Student: How does a binder grip a surface that mixes exposed hydrophobic side chains with charged loops? That is the problem this site poses, on an OmpA-like domain-containing protein from an unclassified Caulobacter.

The target is: MMKRRDVLALAAGLSGLAVTRAAASSRPIPFTIVYFKPGGYEIDQRSVEDIPKLAARMLDPAEGSFGGRVSVKGHADGVELEAGLKRLALNRAQVVVETLVAAGVPRRRFFIEAAAEPMYPNDKADQRNCMAMVAW

The starting nanobody is: EVQLVESGGGLVQAGGSLRLSCVASGITVSDSILAWYRQPPGNERDWVATIFPRFINYADSVKGRFTVSRDNAKNTLYLQMNSLEPEDTATYYCWDHEHDIWGQGTLVTVSS

Predicted complex (target, then binder):
């Protein structure tokens, strides 16, 4: 789609309500999950292809979230936490932020968090927890 | 096969309440990311709320009026809607994030 214009930044100054009206009508998914390879902060191949799409949404003045704050919360699975990888959740969030900044999203939009516990707690080896959630 | 079946919609007067149900099969609701969306007549689907295994997020327009919950024994997601307004009129859908599966929806009509 397609009528999305690369507006030179001016559209963000019009009105927050005007910016949100039509964007909510298509498929307002208020978050994206970026997956990582276990044990580290290398983005999983399946999520690498999603990064340009995510950046494009954040830069689209027709999106309801245009110009707004973006939360990036990193997670680790139970096995990683037991192995003492204390900074892994934070590093995952930081990698996502740097990747989106490299794609043109202003750094000042991002707020980084690290989850103390897995999102999916039932199986500590559940690799769905090797991720960062980007929310806006 | 993942299936989601919504129910509980109907006609209600402004200020009233309804509780919607989404019965799930093929997934475990306590270990899933699930959402409620709504589609007002003639419009696109709008996000209402998302329930994660450990927390719930709501759209600003429904905060304080709508509550999401689940009954793990019945594998069912609920949407309790209070203080309903005519602009809440929509077909309500539940959605499973992992499989990108939607239910067929249940219609809520709020009359003045």
């Amino acid at each position: 789609m397609m009528k999305r214009r690369d507006v030179l930044a001016l559209a963000a100054g019009l009105s927050g309500l005007a910016v949100t009206r039509a964007a909510a009508s298509s498929r307002p998914i208020p978050f994206t999950i970026v997956y990582f390879k276990p044990g580290g902060y290398e983005i999983d191949q399946r999520s690498v292809e999603d990064i340009p799409k995510l950046a494009a949404r954040m830069l689209d003045p027709a999106e309801g979230s245009f110009g707004g704050r973006v939360s990036v919360k990193g997670h680790a699975d139970g096995v990683e936490l037991e192995a003492g990888l204390k900074r892994l959740a934070l590093n995952r969030a930081q990698v996502v932020v740097e990747t989106l900044v490299a794609a043109g999203v202003p750094r000042r939009r991002f707020f980084i968090e690290a989850a103390a516990e897995p999102m999916y707690p039932n199986d500590k080896a559940d690799q769905r927890n090797c991720m960062a959630m980007v929310a806006w | 096969e993942v299936q989601l079946v919504e129910s509980g919609g109907g006609l209600v007067q402004a200020g009233g309440s309804l509780r919607l149900s989404c019965v799930a099969s093929g997934i475990t609701v306590s270990d899933s990311i699930l959402a409620w969306y709504r589609q007002p007549p003639g419009n696109e689907r709008d996000w209402v709320a998302t329930i994660f295994p450990r927390f719930i997020n709501y759209a600003d327009s429904v905060k304080g009026r709508f509550t999401v919950s689940r009954d793990n024994a019945k594998n069912t997601l609920y949407l309790q809607m209070n203080s309903l307004e005519p602009e809440d009129t929509a077909t309500y859908y539940c959605w499973d994030h992992e499989h990108d599966i939607w239910g067929q929806g249940t219609l809520v009509t709020v009359s003045s």

Tutor: Every structure and outcome here is a computational prediction, and none comes from an assay. Numbering runs sequentially along each chain, with no antibody scheme. Each mutant is compared with its parent, the best design so far.

Student: What about I to T at position 33 with H to R at position 97?

Tutor: Binder I33, in CDR1, rests against target F31 and Y120, and H97, in CDR3, against F31 and the target's own I33. The mutant is a poorer predicted binder, with no reliable pose. Added polarity and charge probably suit this hydrophobic patch badly, though neither substitution is isolated.

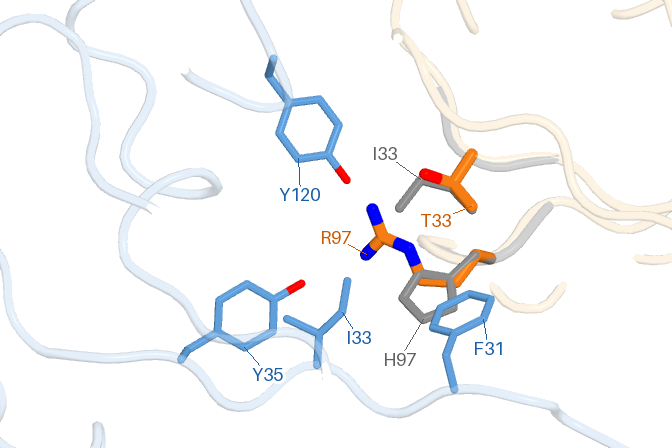
I to T at position 33 and H to R at position 97, with old side chains gray, new ones orange, and target F31, I33 and Y120 blue. The close-ups each come from a single predicted structure, whose polar contacts are dashed; a bond that most other predictions lack is treated as absent in the text.

Student: And R to K at position 54?

Tutor: In CDR2, R54 forms a salt bridge with target E117, touches P121 and hydrogen-bonds to the P118 backbone. The modelled interface deteriorates, and the placement becomes uncertain. Lysine keeps the charge, so arginine's reach and branched hydrogen-bonding tip may matter.

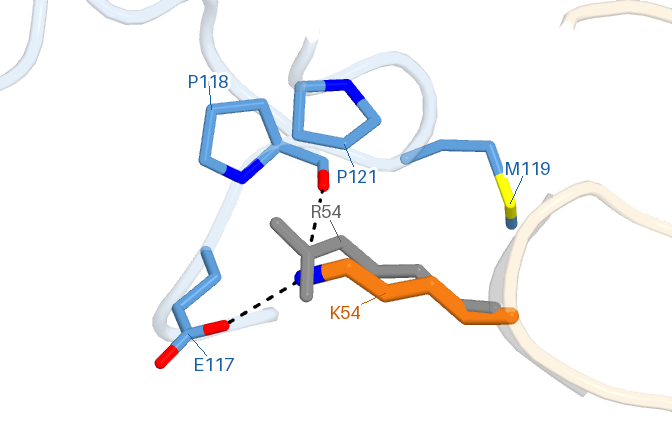
R to K at position 54, beside target E117, P118 and P121.

Student: What does E to D at position 98 do?

Tutor: E98, in CDR3, makes a salt bridge with target R128. Predicted binding is essentially unchanged, so the parent stays. Aspartate keeps the bridge and hydrogen-bonds to target Y35 in a shifted pose, without net benefit.

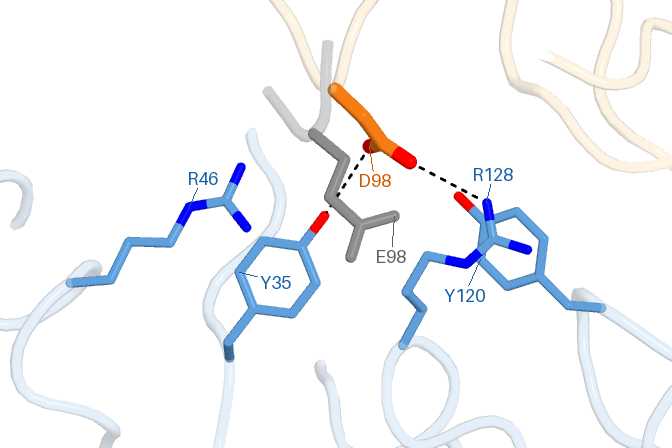
E to D at position 98, with target Y35 and R128.

Student: How about D to E at position 31?

Tutor: D31, in CDR1, holds target R128 through a salt bridge and a backbone hydrogen bond, close to the like-charged D126. This mutant is expected to be a weaker binder, and has no dependable pose. The longer acid may fit poorly between those charges.

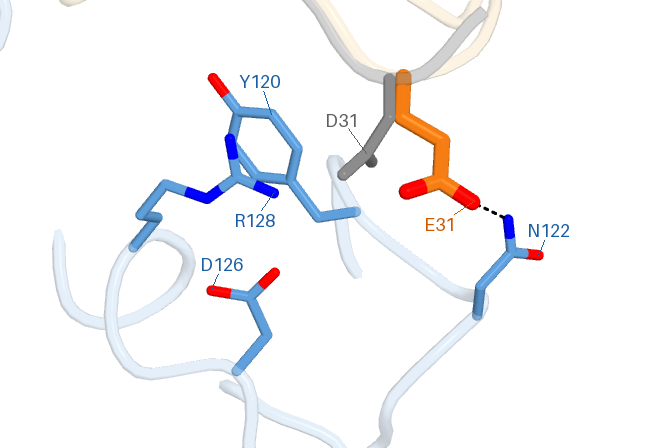
D to E at position 31, near target D126 and R128.

Student: Suppose we combine H to F at position 97 with D to K at position 100?

Tutor: H97 lies against target F31 and I33, while D100, also in CDR3, makes no lasting contact. The modelled interface improves, and this becomes the parent. The pose shifts, with F97 touching the same pair and K100 still unengaged. Phenylalanine plausibly suits those hydrophobic neighbours better, but the charge reversal could contribute too.

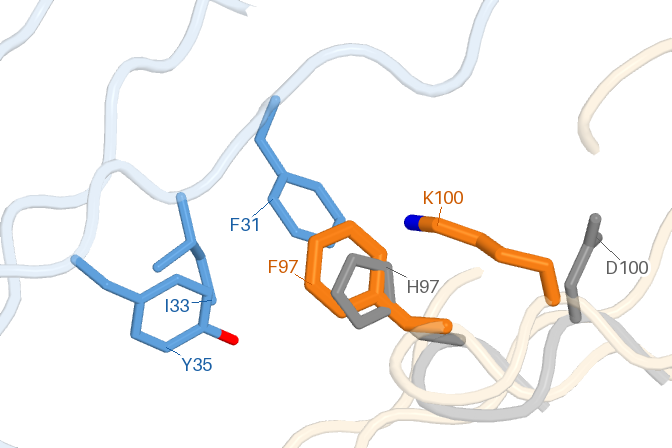
H to F at position 97 and D to K at position 100, with target F31 and I33.

Student: What about E to D at position 98 on this parent?

Tutor: E98 still pairs with target R128. This time the mutant is a better predicted binder, and D98 is carried forward. It makes the same salt bridge, so the contacts don't explain the gain. Perhaps the shorter acid suits the shifted pose; a substitution's value can depend on its background.

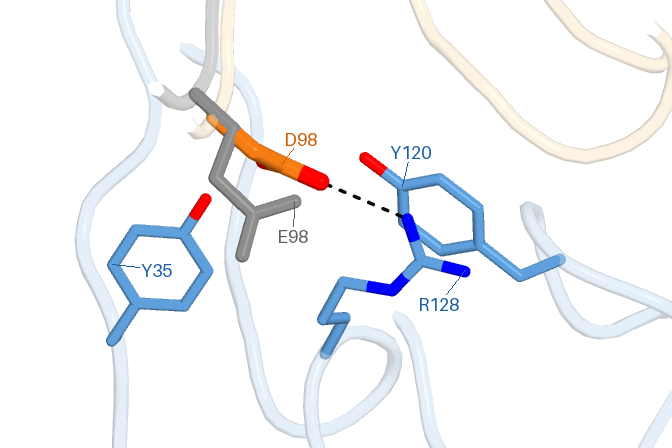
E to D at position 98, beside target Y35, Y120 and R128.

Student: And F to M at position 52 with F to R at position 97?

Tutor: F52, in CDR2, nestles among target F31, M119 and M133, and F97 covers target F31 and I33. The modelled interface deteriorates sharply, leaving no trustworthy pose. Removing both rings around target F31 while introducing a charge is the likely cause.

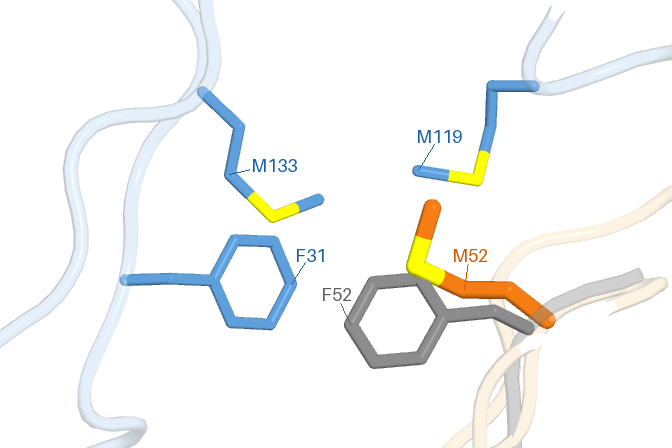
F to M at position 52, among target F31, M119 and M133.

Student: What follows from D to L at position 31 plus A to V at position 59?

Tutor: D31 pairs with target R128 and now touches N122, while A59, in CDR2, only grazes R27. The result is a much poorer predicted binder that cannot be placed reliably. Leucine cannot form the salt bridge, a plausible explanation, although valine may share the blame.

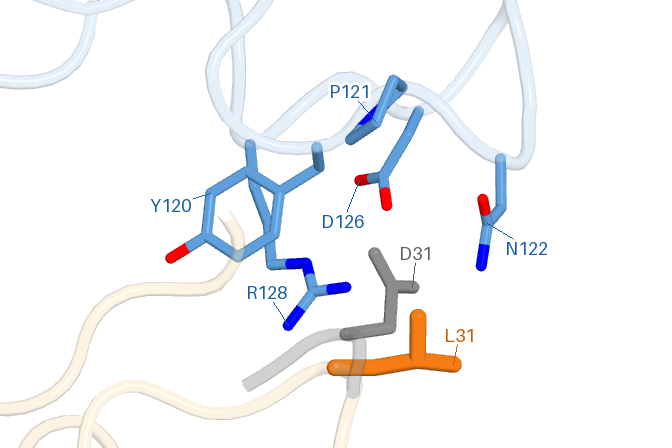
D to L at position 31, near target N122, D126 and R128.

Student: How does T to I at position 50 fare?

Tutor: T50, in CDR2, touches target F31. The mutant is expected to be a stronger binder and becomes the parent. I50 reaches target I29 and P30 as well as F31. In the binder's framework, Y37 gains contact with I29 and a hydrogen bond to the R27 backbone, and E44 meets R27. A larger, nonpolar side chain probably settles this target loop against the nanobody.

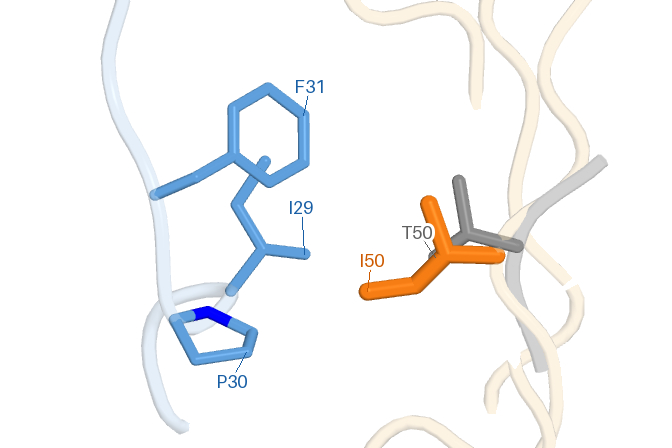
T to I at position 50, with target I29, P30 and F31.

Student: What of I to T at position 50 with F to P at position 97?

Tutor: I50 spans target I29, P30 and F31, and F97 contacts target I29, F31 and I33. The modelled interface deteriorates greatly, with no clear pose. The reversal presumably surrenders the earlier gain, while proline removes an aromatic ring and may distort CDR3.

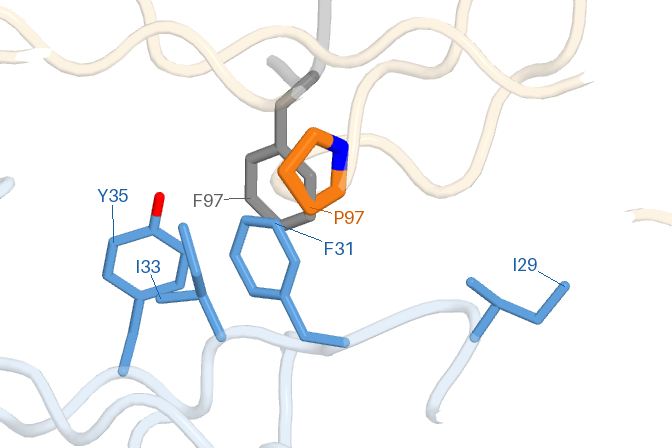
F to P at position 97, beside target I29, F31 and I33.

Student: And I to L at position 33?

Tutor: Binder I33 now leans on target Y120. This is a far poorer predicted binder. Leucine touches target F31 instead, and the framework loses the Y37 hydrogen bond and E44 contact with target R27, plus R45's contact with S26. The side chains are equal in size, so branching seems to influence how the whole binder sits.

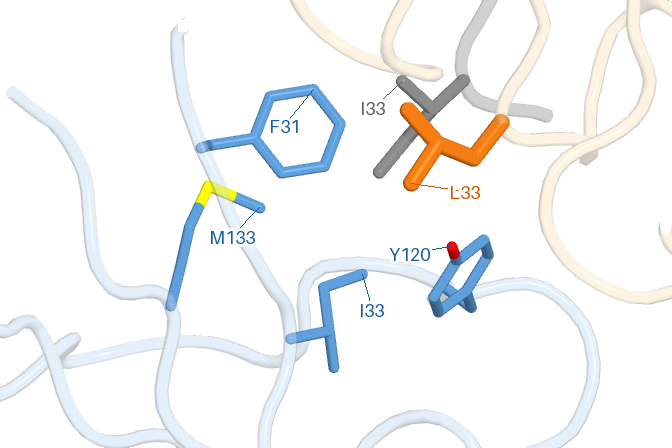
I to L at position 33, with target F31 and Y120.

Student: What happens with D to Q at position 31 and I to M at position 50?

Tutor: D31 engages target N122 and R128, and I50 covers I29 through F31. The mutant is expected to be a much weaker binder. Q31 keeps the N122 contact and backbone hydrogen bond but lacks the salt bridge, M50 touches only I29, and binder P53 leaves target P121. Lost charge pairing and looser packing could both contribute.

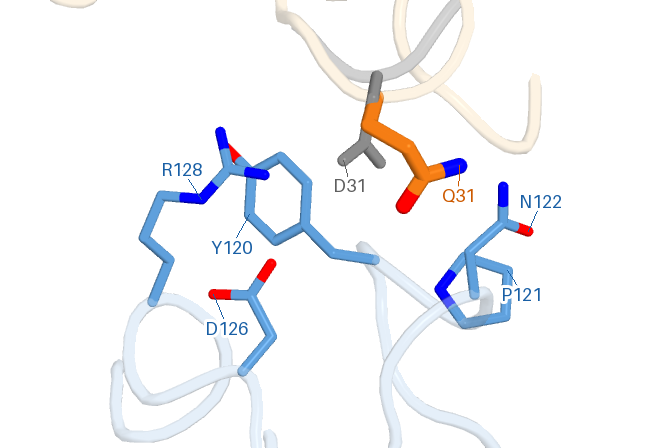
D to Q at position 31, near target N122, D126 and R128.

Student: How about W to F at position 95?

Tutor: W95, in CDR3, sits against target I29. The modelled interface deteriorates. Phenylalanine still reaches I29, but binder W47 and F97 no longer do, suggesting that the larger ring helps organize a cluster around that residue.

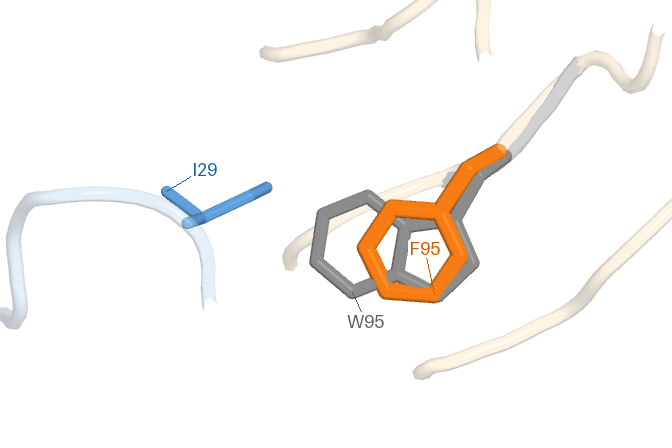
W to F at position 95, beside target I29.

Student: And F to W at position 52 together with F to K at position 97?

Tutor: F52 meets target F31, M119 and M133, and F97 meets target I29, F31 and I33. The pair gives a much poorer predicted binder. W52 keeps its partners, but K97 retains only I29. Binder R54 and F55 gain methionine contacts, while D31, I50 and P53 lose some packing. Lysine's poor match to the hydrophobic patch is a reasonable suspect, though tryptophan's bulk is not cleared.

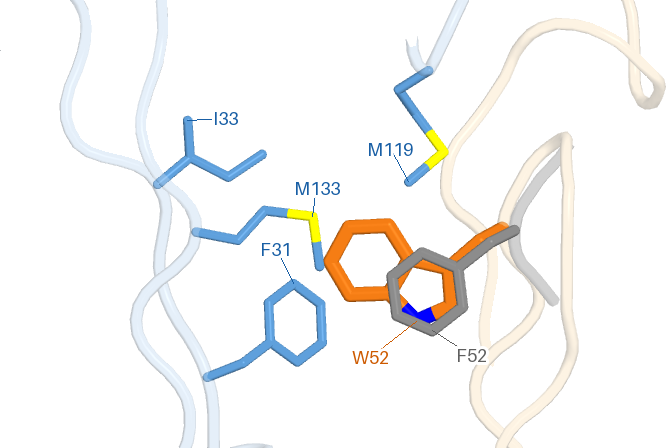
F to W at position 52, among target F31, M119 and M133.

Student: What about F to L at position 97 with D to N at position 98?

Tutor: F97 lies across target I29, F31 and I33, and D98 pairs with R128. The modelled interface deteriorates markedly. Leucine reaches only F31, and neutral asparagine merely brushes Y35, Y120 and R128. Reduced coverage and the missing salt bridge probably both count.

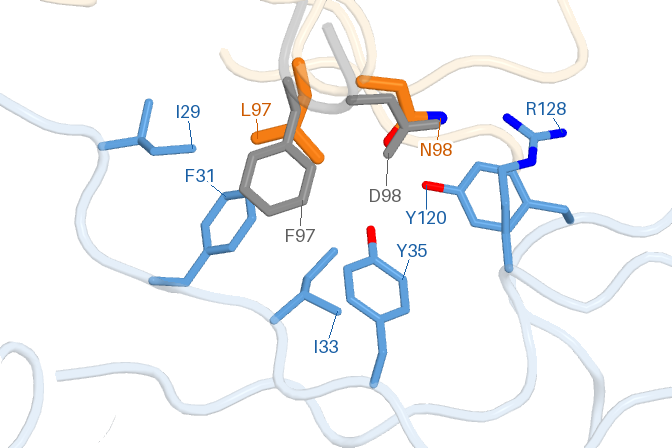
F to L at position 97 and D to N at position 98, with target F31, Y35 and R128.

Student: Suppose we take S to A at position 30 and F to M at position 97?

Tutor: S30, in CDR1, skims target N122, while F97 occupies its hydrophobic patch. This mutant is expected to be a weaker binder. A30 has no persistent contact, M97 keeps phenylalanine's partners, and binder P53 loses target P121. A flexible chain may pack less well than a ring, but the substitutions' effects cannot be separated.

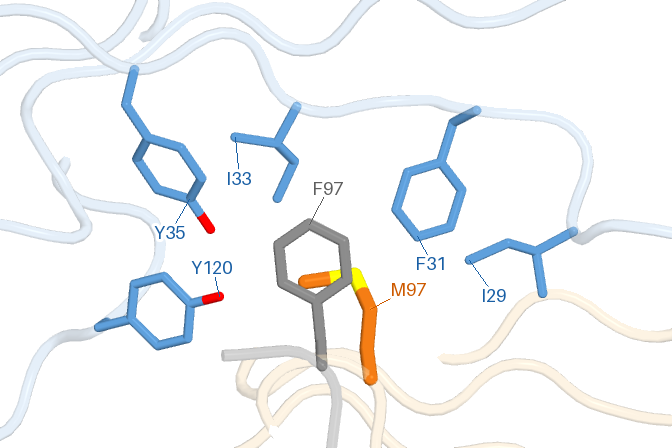
F to M at position 97, beside target I29, F31 and I33.

Student: What comes of P to E at position 53 with D to S at position 98?

Tutor: P53, in CDR2, fits against target M119, Y120 and P121, and D98 bridges to R128. The mutant is a far poorer predicted binder, with no convincing pose. Serine gives up the charge, and replacing proline with an acid may unsettle CDR2.

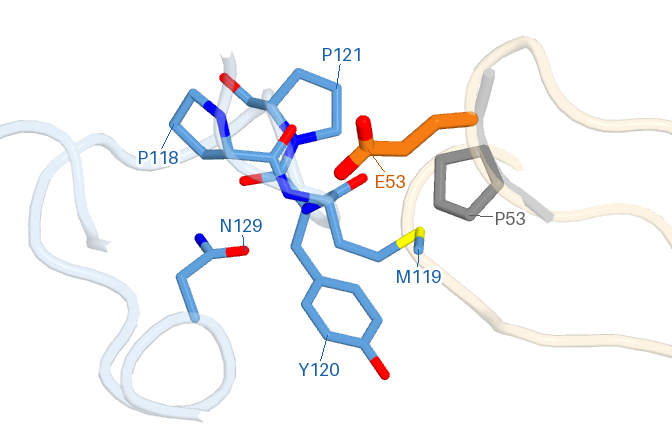
P to E at position 53, near target M119, Y120 and P121.

Student: And F to H at position 52?

Tutor: F52 is surrounded by target F31, M119 and M133. The modelled interface deteriorates severely, and no reliable pose emerges. Histidine is also aromatic, but smaller and more polar, so this position appears to need hydrophobic bulk.

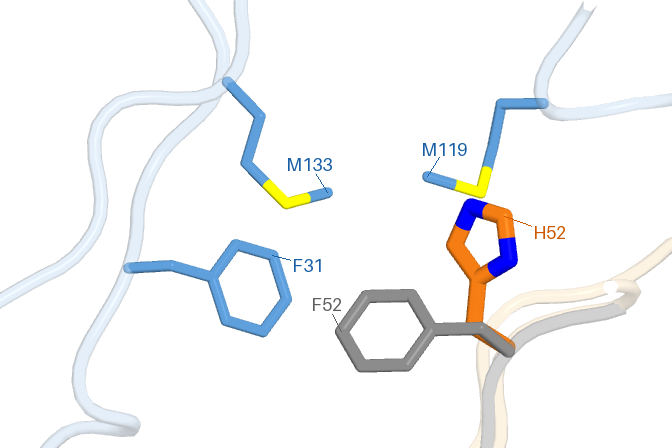
F to H at position 52, among target F31, M119 and M133.

Student: Which design comes out best overall?

Tutor: It carries T to I at position 50, H to F at position 97, E to D at position 98 and D to K at position 100. It is a far better predicted binder than the start, with a confidently modelled interface.

Its sequence is: EVQLVESGGGLVQAGGSLRLSCVASGITVSDSILAWYRQPPGNERDWVAIIFPRFINYADSVKGRFTVSRDNAKNTLYLQMNSLEPEDTATYYCWDFDHKIWGQGTLVTVSS

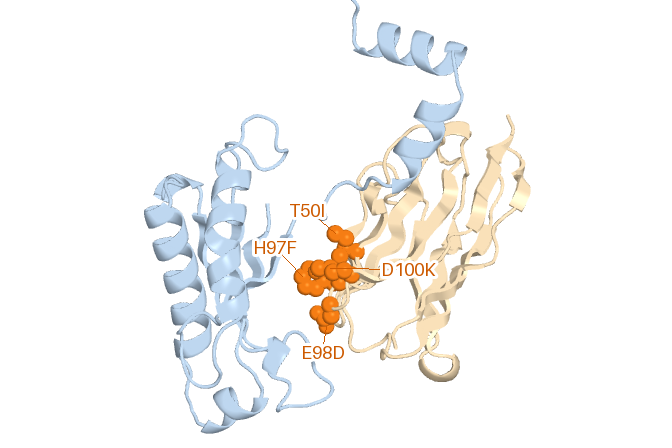
The final complex, with the target pale blue, the binder pale orange and side chains that differ from the start as orange spheres.

Student: So what does this target want from a binder?

Tutor: The predictions favor a hydrophobic centre around target F31, formed by isoleucine at binder position 50 and phenylalanine at 52 and 97, although 97 never changes alone. Beside it, they prefer tryptophan at 95 against target I29 and isoleucine at 33 against Y120. Binder P53 lies along target M119 to P121, and framework residues Y37 and E44 to W47 hold the target loop from S25 to P30.

At the edges, they favor short acids at binder positions 31 and 98, both paired with target R128, and arginine at 54 near E117 and the P118 backbone. They argue against putting polar or charged groups in the centre, neutralizing those acids, or assuming that similar side chains are interchangeable, since length and branching alone can change predicted binding.